Interviewer: What surface of the target does this binder cover?

Designer: The target is the Activator of Hsp90 ATPase homologue 1/2-like C-terminal domain-containing protein from Armatimonadota. The binder, a nanobody, covers a mixed patch: strand residues in the middle, loops rich in proline beside them, and one face of a helix. Greasy, polar and charged groups sit close together there.

Interviewer: Here are both sequences, with residues counted straight along each chain.
Target: MPAGKVIEIEREFQAPRELVFRAWTEEKHLMKWLCPKDFEVLFVTIDLRVGGSWRSGMKSPLGVTYVMRGIYIEIAYPQRLVFTHQWEDNTQPGHEPGHETLINVTLADLGERTKMRFKVSGLTTDESRDGQAQGWSEAFGNLEASLLREQELR
Starting nanobody, the first parent: DVQLVESGGGLVQPGGSLRLSCAASGRTFSSAIMGWFRQAPGKEREFVVAIDSFGGTADAVSLEGRFTISRDNAKNTVYLQINSLRPEDTAVYYCASATSASGKVVDLPSSMDYWGQGTLVTVSS

Backbone model:
């Protein structure tokens, strides 16, 4: 059993977990948050079923495009989403293009709030782990803002 | 605070190559956009090349790809490889970083938050 490197992030959101789950599984929501700070989401395409694929693209402030993709492994509304993740090309030094990792998202119900546990496993270097952890943490800031806006419209 | 210290400048022959280094301190290096700018005597500081937090790069088209940026996040260091040096490349070269780009144009000096003191490159004529 190889000792893969792991990202673990816990975050609370001021939203019911059903809304948080939808934010992870609907293209219109993902378009609003699935990128690091100062990046722009370009597209999100989802076939939301076990064995279905997902793909998303984002653009950095330098105009560089990064594309991610993967396959859904488990979809358990509203508490659990498991999917694979990989980068499509070799434009990201310190990341292993084509290397597949596993992402596990669990959502605990805290009433009108949600505790999310986010885990990435199968990373190979400290640099890739640390860089991806930073990117995900920044994306979760965007997610928090998006969830607050959604609730203000209700 | 972020501190940036360039090194590696000097006198070189036309057609030669030179590698500049920029040592960064501060907790935000790995998430920052890092860039190189240069200023020739009597001219405005101009964009050379930049690298984003994921390693993607953008360079000034007029420089014909002769300038290559790379980063080593483990060493908090950015490099500038300069190839096929010409007398007009003579300038003070500056390392710069931006920790907030807002999705805007980062090839302007005003978009950078921190600057090094510069290192002089002189290409003999």
């Amino acid at each position: 059993m190889p000792a893969g490197k792991v990202i673990e992030i816990e975050r609370e959101f001021q939203a019911p977990r059903e809304l948080v789950f939808r934010a992870w599984t609907e293209e219109k929501h993902l378009m609003k948050w699935l990128c690091p700070k100062d990046f722009e989401v370009l597209f999100v395409t989802i076939d939301l079923r076990v064995g279905g694929s997902w793909r998303s693209g984002m653009k950095s402030p330098l105009g560089v495009t990064y594309v991610m993709r993967g396959i859904y492994i488990e979809i358990a509304y509203p508490q659990r989403l498991v999917f694979t993740h990989q980068w499509e090309d070799n434009t990201q030094p310190g990341h292993e293009p084509g290397h597949e990792t596993l992402i596990n998202v669990t959502l605990a119900d805290l009433g009108e709030r949600t505790k999310m546990r986010f885990k990435v496993s199968g990373l190979t270097t400290d640099e890739s782990r640390d860089g991806q952890a930073q990117g995900w943490s920044e994306a979760f800031g965007n997610l928090e803002a998006s969830l607050l806006r959604e609730q203000e419209l209700r | 605070d972020v501190q940036l210290v360039e090194s590696g400048g000097g006198l070189v022959q036309p057609g030669g190559s030179l590698r500049l280094s920029c040592a960064a301190s501060g907790r935000t290096f790995s998430s920052a956009i890092m860039g190189w700018f240069r200023q020739a005597p009597g001219k405005e500081r101009e964009f050379v090349v930049a690298i984003d937090s994921f390693g993607g790069t953008a360079d000034a088209v007029s420089l014909e790809g002769r300038f290559t940026i790379s980063r080593d996040n483990a060493k908090n260091t950015v490099y500038l490889q300069i190839n096929s040096l010409r007398p007009e490349d003579t300038a003070v070269y500056y390392c710069a970083s931006a920790t907030s780009a807002s999705g805007k144009v980062v090839d302007l000096p005003s978009s950078m938050d921190y600057w090094g003191q510069g290192t002089l490159v002189t290409v003999s004529s």

Designer: One caution: every structure here is a model, and every change in binding is a computed forecast, not an observation.

Interviewer: The first mutant combines p.Gly56Leu, p.Ser102Pro and p.Val106Pro. What do the old residues do?

Designer: Gly56, in CDR2, makes a backbone hydrogen bond to target Tyr66. In CDR3, Ser102 makes one to target Asp38, and Val106 rests against target Leu62. Predicted affinity is far lower, so the parent stays. The model finds no reliable placement for the mutant, so its new contacts are unknown. Proline cannot donate a backbone hydrogen bond, and leucine brings bulk where glycine has none; either may contribute.

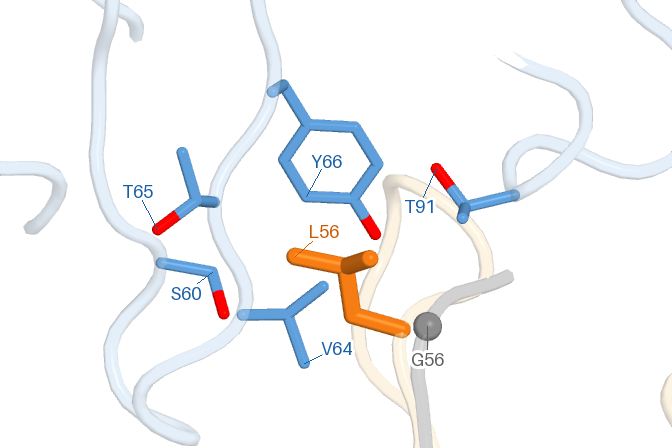
Close-up of p.Gly56Leu laid onto the parent's pose, with the old side chain in gray, the new one in orange and target residues Ser60, Val64, Thr65, Tyr66 and Thr91 in blue. The close-ups each come from a single predicted structure, whose polar contacts are dashed; only those that persist from model to model count as bonds in the text.

Interviewer: Next, p.Thr28Ser, p.Phe54Ile, p.Thr99Val and p.Val106Lys, together.

Designer: Phe54, in CDR2, lies across target Pro36, Phe39, Met58, Tyr66, Trp87 and Gln92. Thr99 bonds through its backbone to target Lys37, Val106 touches Leu62, and Thr28 has no lasting contact. Computed binding goes up plainly, and this mutant becomes the parent. Ile54 keeps Pro36, Phe39 and Tyr66, and Val99 keeps its backbone bond. Lys106 loses Leu62, and the Ser102 bond to Asp38 goes too. Isoleucine is smaller than phenylalanine but still greasy, which may suit this pocket. The contacts alone don't explain the gain, and the four changes are not separated.

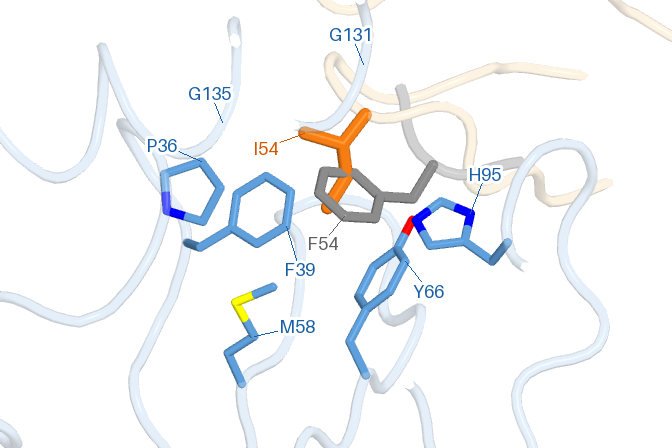
Close-up of p.Phe54Ile with target residues Pro36, Phe39, Met58, Tyr66, His95, Gly131 and Gly135.

Interviewer: On that new parent, p.Gly55Glu, p.Gly56Asn and p.Leu108Gly?

Designer: Gly55 lightly brushes target Tyr66, Gln92 and Pro93. Gly56 holds its backbone bond to Tyr66, and Leu108, in CDR3, grazes Leu62. The combination is predicted to be severely damaging, and the parent is kept. No trustworthy pose emerges to show new contacts. Two glycines gain side chains while a greasy leucine loses its own, so crowding and lost greasy surface are both possible causes.

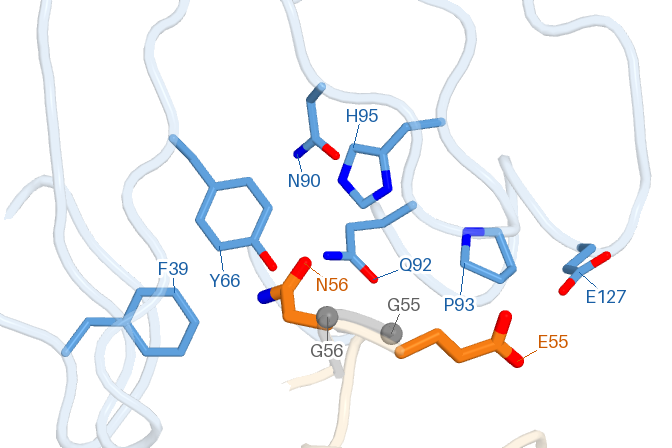
Close-up of p.Gly55Glu and p.Gly56Asn with target residues Phe39, Tyr66, Asn90, Gln92, Pro93, His95 and Glu127.

Interviewer: What about p.Ser30Tyr, p.Ser53Leu and p.Ser102Lys?

Designer: Ser30, in CDR1, sits against target Gln134. Ser53, in CDR2, skims Pro36, Phe39, Gln134 and Glu138, and Ser102 is now only near Asp38. The set is predicted to be tolerated: affinity hardly moves, and the parent remains. Tyr30 still meets Gln134, and Leu53 gains firmer contact with Pro36 and Gln134. Against that, Asp52 loses Phe39, Ile54 loses Pro36, and Lys102 finds no lasting partner. The gains and losses may roughly cancel.

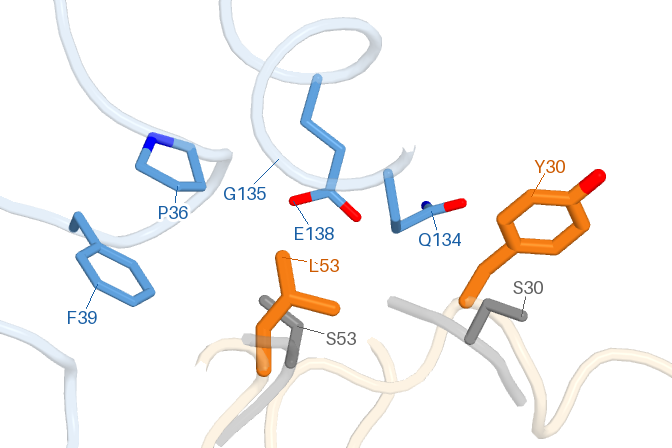
Close-up of p.Ser30Tyr and p.Ser53Leu with target residues Pro36, Phe39, Gln134, Gly135 and Glu138.

Interviewer: Then p.Ala50Tyr, p.Gly55Ala, p.Lys104Gly and p.Val105Ile.

Designer: Ala50, in CDR2, fits against target Leu62, and Gly55 brushes Tyr66, Gln92 and Pro93. In CDR3, Lys104 grazes Pro61, while Val105 shares a backbone hydrogen bond with Pro61 and touches Leu62. Predicted affinity drops sharply; the parent holds. The mutant's pose is too uncertain to read. Tyrosine is much larger than alanine, so crowding near Leu62 is a fair guess, though four changes are mixed here.

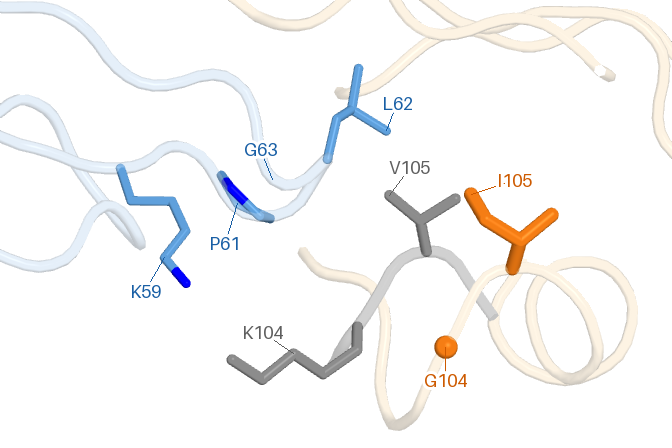
Close-up of p.Lys104Gly and p.Val105Ile laid onto the parent's pose, with target residues Lys59, Pro61, Leu62 and Gly63.

Interviewer: Here position 54 goes back to phenylalanine: p.Ile54Phe, with p.Gly56Ser, p.Ala101Tyr and p.Ser102Gly.

Designer: In the parent, Ile54 covers target Pro36, Phe39 and Tyr66, and Gly56 bonds to Tyr66. Ala101, in CDR3, makes a backbone bond to Asp38 and sits on Pro61; Ser102 is close to Asp38. Computed binding goes down by a large margin, leaving the parent in place. The model cannot place this mutant with confidence. Tyrosine in place of small Ala101 may be too bulky, but nothing isolates it.

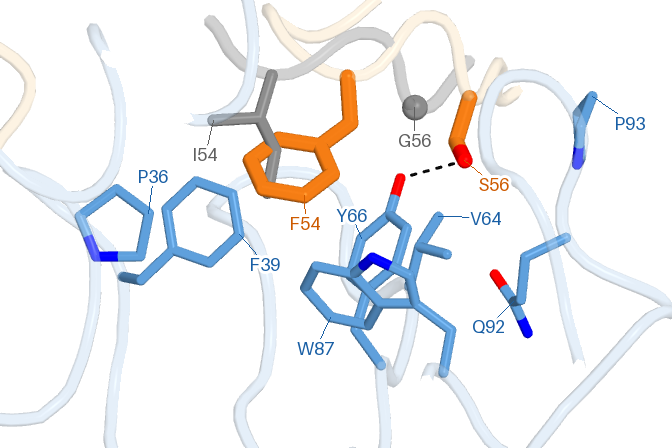
Close-up of p.Ile54Phe and p.Gly56Ser with target residues Pro36, Phe39, Val64, Tyr66, Trp87, Gln92 and Pro93.

Interviewer: A CDR2 set: p.Ala50Leu, p.Ser53Gly and p.Gly56Ala.

Designer: Ala50 meets target Leu62, Ser53 skims Pro36, Phe39, Gln134 and Glu138, and Gly56 keeps its bond to Tyr66. These changes are predicted to be highly damaging together, and the parent carries on. With no dependable pose, the new contacts stay unknown. Positions 50 and 56 both gain bulk, which may strain a close fit.

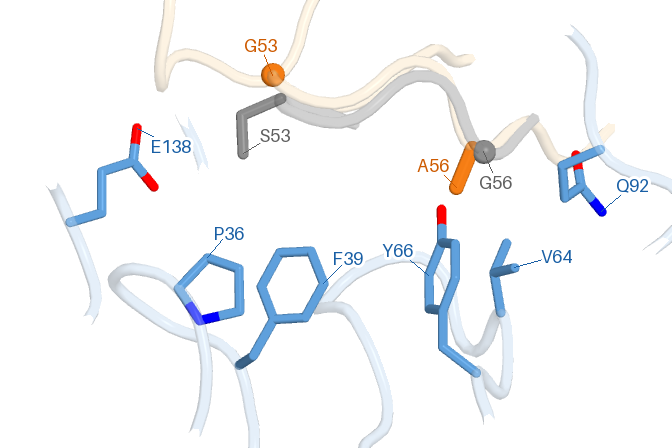
Close-up of p.Ser53Gly and p.Gly56Ala laid onto the parent's pose, with target residues Pro36, Phe39, Val64, Tyr66, Gln92 and Glu138.

Interviewer: And p.Ile51Tyr, p.Asp52Glu, p.Ala58Leu and p.Ala101Phe?

Designer: Asp52 is busy: it hydrogen-bonds to target Ser60 and Tyr66 and lies against Phe39, Ser60, Leu62 and Tyr66. Ile51 and Ala58 only graze Leu62, while Ala101 bonds to Asp38 and rests on Pro61. Predicted affinity is much lower, so there is no new parent. Again the pose is unreliable. Glutamate keeps the charge of aspartate but is longer, and all the other new side chains are larger too, so crowding is the likeliest reading.

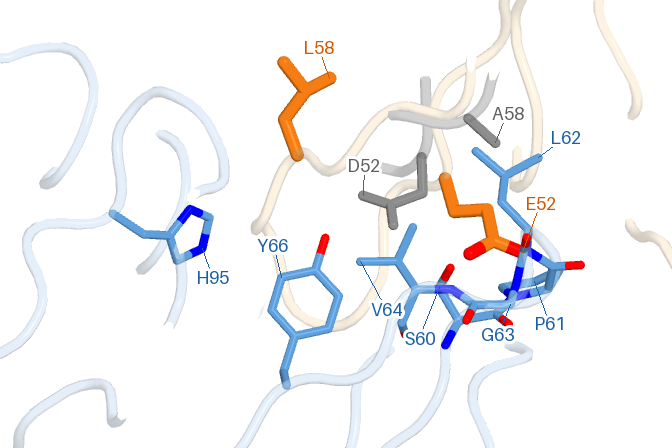
Close-up of p.Asp52Glu and p.Ala58Leu laid onto the parent's pose, with target residues Ser60, Pro61, Leu62, Gly63, Val64, Tyr66 and His95.

Interviewer: Next come p.Gly55Ala, p.Gly56Arg, p.Val99Ile and p.Ser100Asp.

Designer: Gly55 brushes target Tyr66, Gln92 and Pro93, and Gly56 bonds to Tyr66. Val99 holds Lys37 through its backbone, and Ser100 sits near Asp38. The mutant is predicted to bind far more weakly, and the parent survives. Its contacts cannot be read from so doubtful a pose. Arginine is very large for a glycine position, and Asp100 puts a negative charge near the target's negative Asp38; either could hurt.

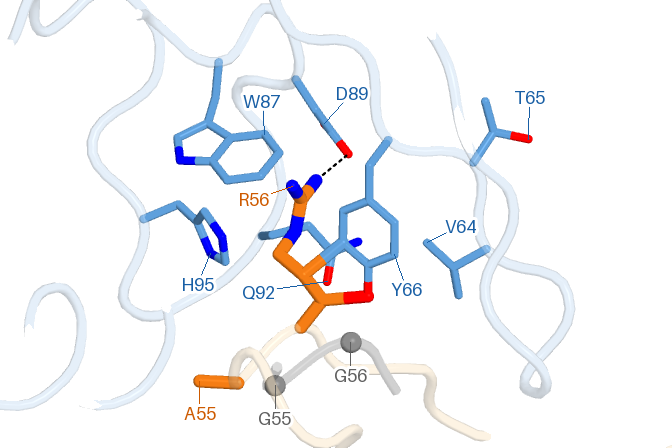
Close-up of p.Gly55Ala and p.Gly56Arg with target residues Val64, Thr65, Tyr66, Trp87, Asp89, Gln92 and His95.

Interviewer: Now p.Ala58Lys, p.Lys104Val and p.Pro109Leu.

Designer: Ala58 grazes target Leu62, Lys104 grazes Pro61, and Pro109 has no lasting contact. The trio is predicted to be advantageous, by a plain margin, and becomes the parent. Val104 now rests on Lys59 and Gly63, while positions 58 and 109 look much as before. Trading a positive side chain for a neutral one beside Lys59 may help, though the other two changes could share the credit.

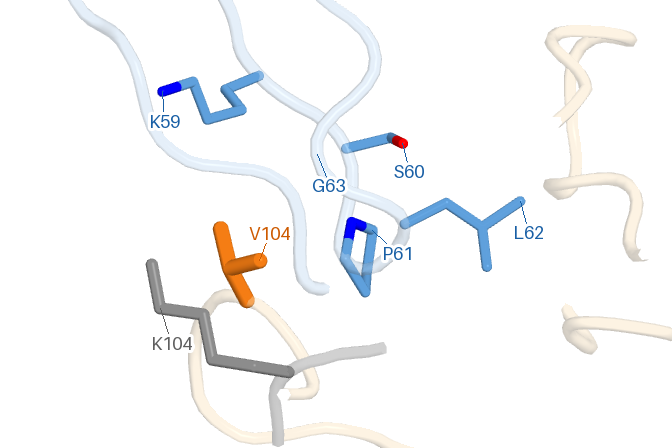
Close-up of p.Lys104Val with target residues Lys59, Ser60, Pro61, Leu62 and Gly63.

Interviewer: Against this newer parent, p.Ser30Gly, p.Ala50Leu and p.Thr57Ala?

Designer: Ser30 touches target Gln134 and Ala50 touches Leu62. Thr57, in CDR2, bonds to Gln92 through both its backbone and its side chain. Computed binding goes down, plainly but not drastically, and the parent stays. Ala57 keeps only the backbone bond, Gly30 has a weaker hold on Gln134, and Leu50 still meets Leu62. Val104 loses Lys59 and Gly63, and Val105 loses its bond to Pro61. Alanine has no polar group to replace threonine's, a probable part of the cost.

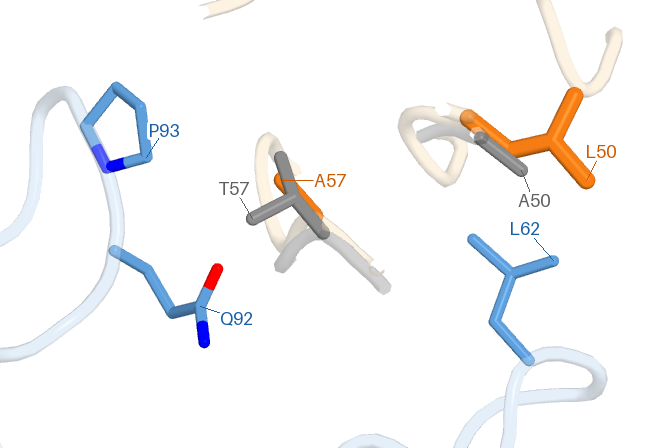
Close-up of p.Ala50Leu and p.Thr57Ala with target residues Leu62, Gln92 and Pro93.

Interviewer: Then p.Asp52Trp, p.Gly56Thr and p.Ser100Lys.

Designer: Asp52 bonds to target Ser60 and Tyr66 and sits against Phe39, Ser60 and Leu62. Gly56 bonds to Tyr66, and Ser100 lies near Lys37 and Asp38. Predicted affinity falls steeply, and the parent is unchanged. No settled pose shows what replaces those contacts. Tryptophan is far bigger than aspartate and lacks its charge, so it probably cannot stand in for it.

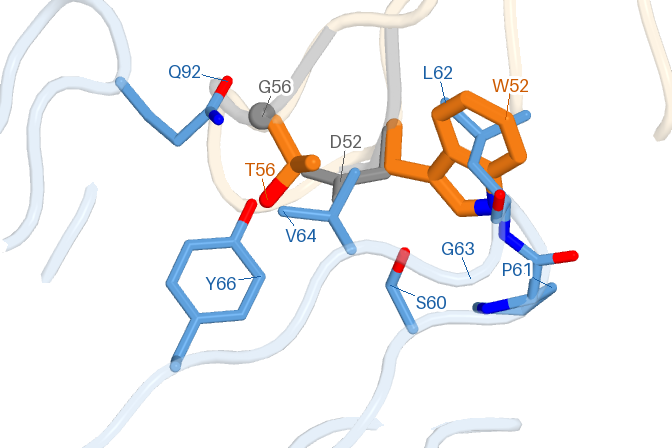
Close-up of p.Asp52Trp and p.Gly56Thr laid onto the parent's pose, with target residues Ser60, Pro61, Leu62, Gly63, Val64, Tyr66 and Gln92.

Interviewer: What of p.Gly55Pro, p.Ser100Asp and p.Val105Ile?

Designer: Gly55 brushes target Tyr66, Gln92 and Pro93, and Ser100 lies near Lys37 and Asp38. Val105 shares a backbone bond with Pro61 and rests on it. The mutant is predicted to be badly damaged, and the parent remains. This time the pose is readable, and it has shifted. Pro55 sits on Gly131, and Asp100 forms a salt bridge with Lys37 but also lies close to Asp38. Ile105 keeps Val105's contacts, yet the backbone bonds from Gly56 to Tyr66 and Thr57 to Gln92 are gone. Repulsion between the two aspartates may offset the salt bridge.

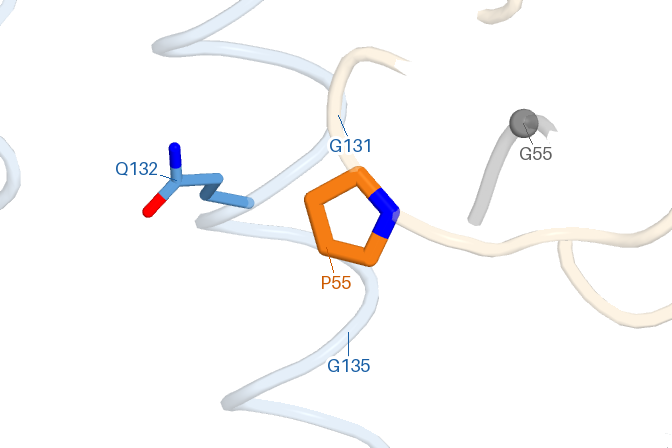
Close-up of p.Gly55Pro, with the old binder laid onto the mutant's pose and target residues Gly131, Gln132 and Gly135.

Interviewer: A gentler-looking set: p.Ile51Val, p.Ile54Val and p.Gly103Pro.

Designer: Ile51 grazes target Leu62, Ile54 covers Pro36, Phe39 and Tyr66, and Gly103, in CDR3, grazes Pro61. Computed binding nonetheless goes down greatly, and the parent is kept. Both valines touch the same target residues as before. Pro103 loses its contact, Ala101 loses its bond to Asp38, and Val104 loses Gly63. Valine is slightly smaller than isoleucine and may fill the site less well, but the contacts don't fully explain so large a drop.

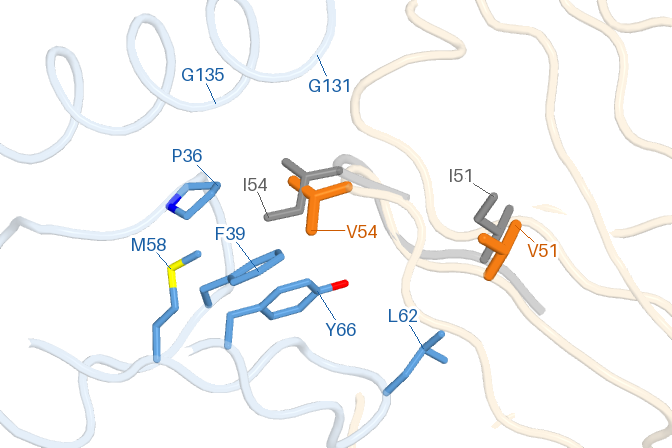
Close-up of p.Ile51Val and p.Ile54Val with target residues Pro36, Phe39, Met58, Leu62, Tyr66, Gly131 and Gly135.

Interviewer: And p.Gly56Ala, p.Thr57Ile and p.Val104Leu?

Designer: Gly56 bonds to target Tyr66, Thr57 bonds twice to Gln92, and Val104 rests on Lys59 and Gly63. The predicted loss is large, so the parent stands. Ala56 keeps the backbone bond and adds contact with Val64, Tyr66 and Gln92. Ile57 keeps its backbone bond and gains Pro93, but isoleucine cannot replace the side-chain bond, a likely cost. Leu104 has only light contacts, Ser30 loses Gln134, and Ala101 loses its bond to Asp38.

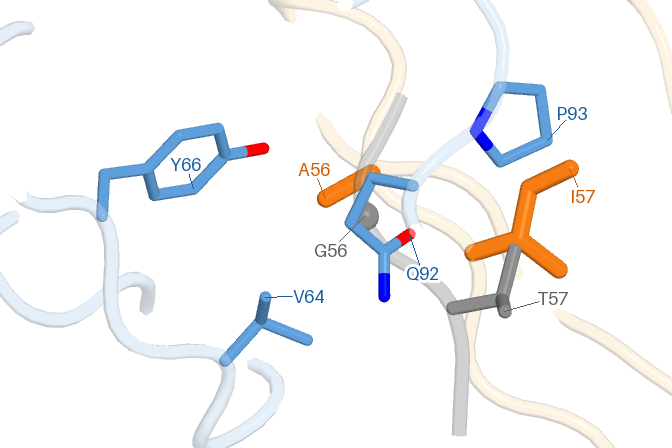
Close-up of p.Gly56Ala and p.Thr57Ile with target residues Val64, Tyr66, Gln92 and Pro93.

Interviewer: So which design ends up best?

Designer: The parent that came from p.Ala58Lys, p.Lys104Val and p.Pro109Leu, built on the earlier p.Thr28Ser, p.Phe54Ile, p.Thr99Val and p.Val106Lys. Its predicted affinity is far higher than the starting design's.
Final nanobody: DVQLVESGGGLVQPGGSLRLSCAASGRSFSSAIMGWFRQAPGKEREFVVAIDSIGGTKDAVSLEGRFTISRDNAKNTVYLQINSLRPEDTAVYYCASAVSASGVVKDLLSSMDYWGQGTLVTVSS

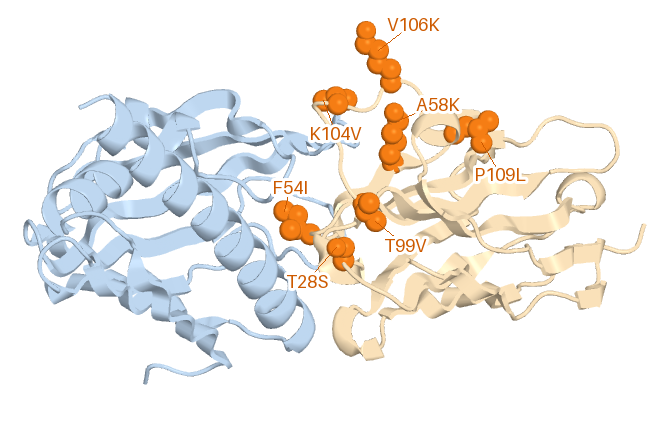
The whole final complex, with the target in pale blue, the binder in pale orange and the side chains that differ from the start as orange spheres.

Interviewer: What, then, does this target want from a binder?

Designer: The predictions favor a compact CDR2 centered on target Tyr66. Asp52 supplies hydrogen bonds to Ser60 and Tyr66, and neither longer glutamate nor bulky tryptophan appears in a successful mutant. Position 54 wants a mid-sized greasy side chain against Pro36, Phe39 and Tyr66: isoleucine is in both improved designs. Glycine looks best kept at 55 and 56, since every mutant that replaces either one does far worse. Thr57 is worth keeping for its side-chain bond to Gln92, and Ala50 for its small size beside Leu62.

In CDR3, the backbone of Val99 and Ala101 reaches Lys37 and Asp38. Ala101 should probably stay small, and a negative charge at 100 looks risky near Asp38. Val104 suits the spot by Lys59 and Gly63 better than glycine or leucine seems to, and Val105 lines Pro61. Position 30 is more forgiving: tyrosine is tolerated there alongside other changes.

The doubt is that every mutant carries several changes, so no single one is proven to help or harm. The safer course is to avoid bulk at the tight CDR2 positions, keep the polar contacts to Ser60, Tyr66 and Gln92, and test changes one at a time.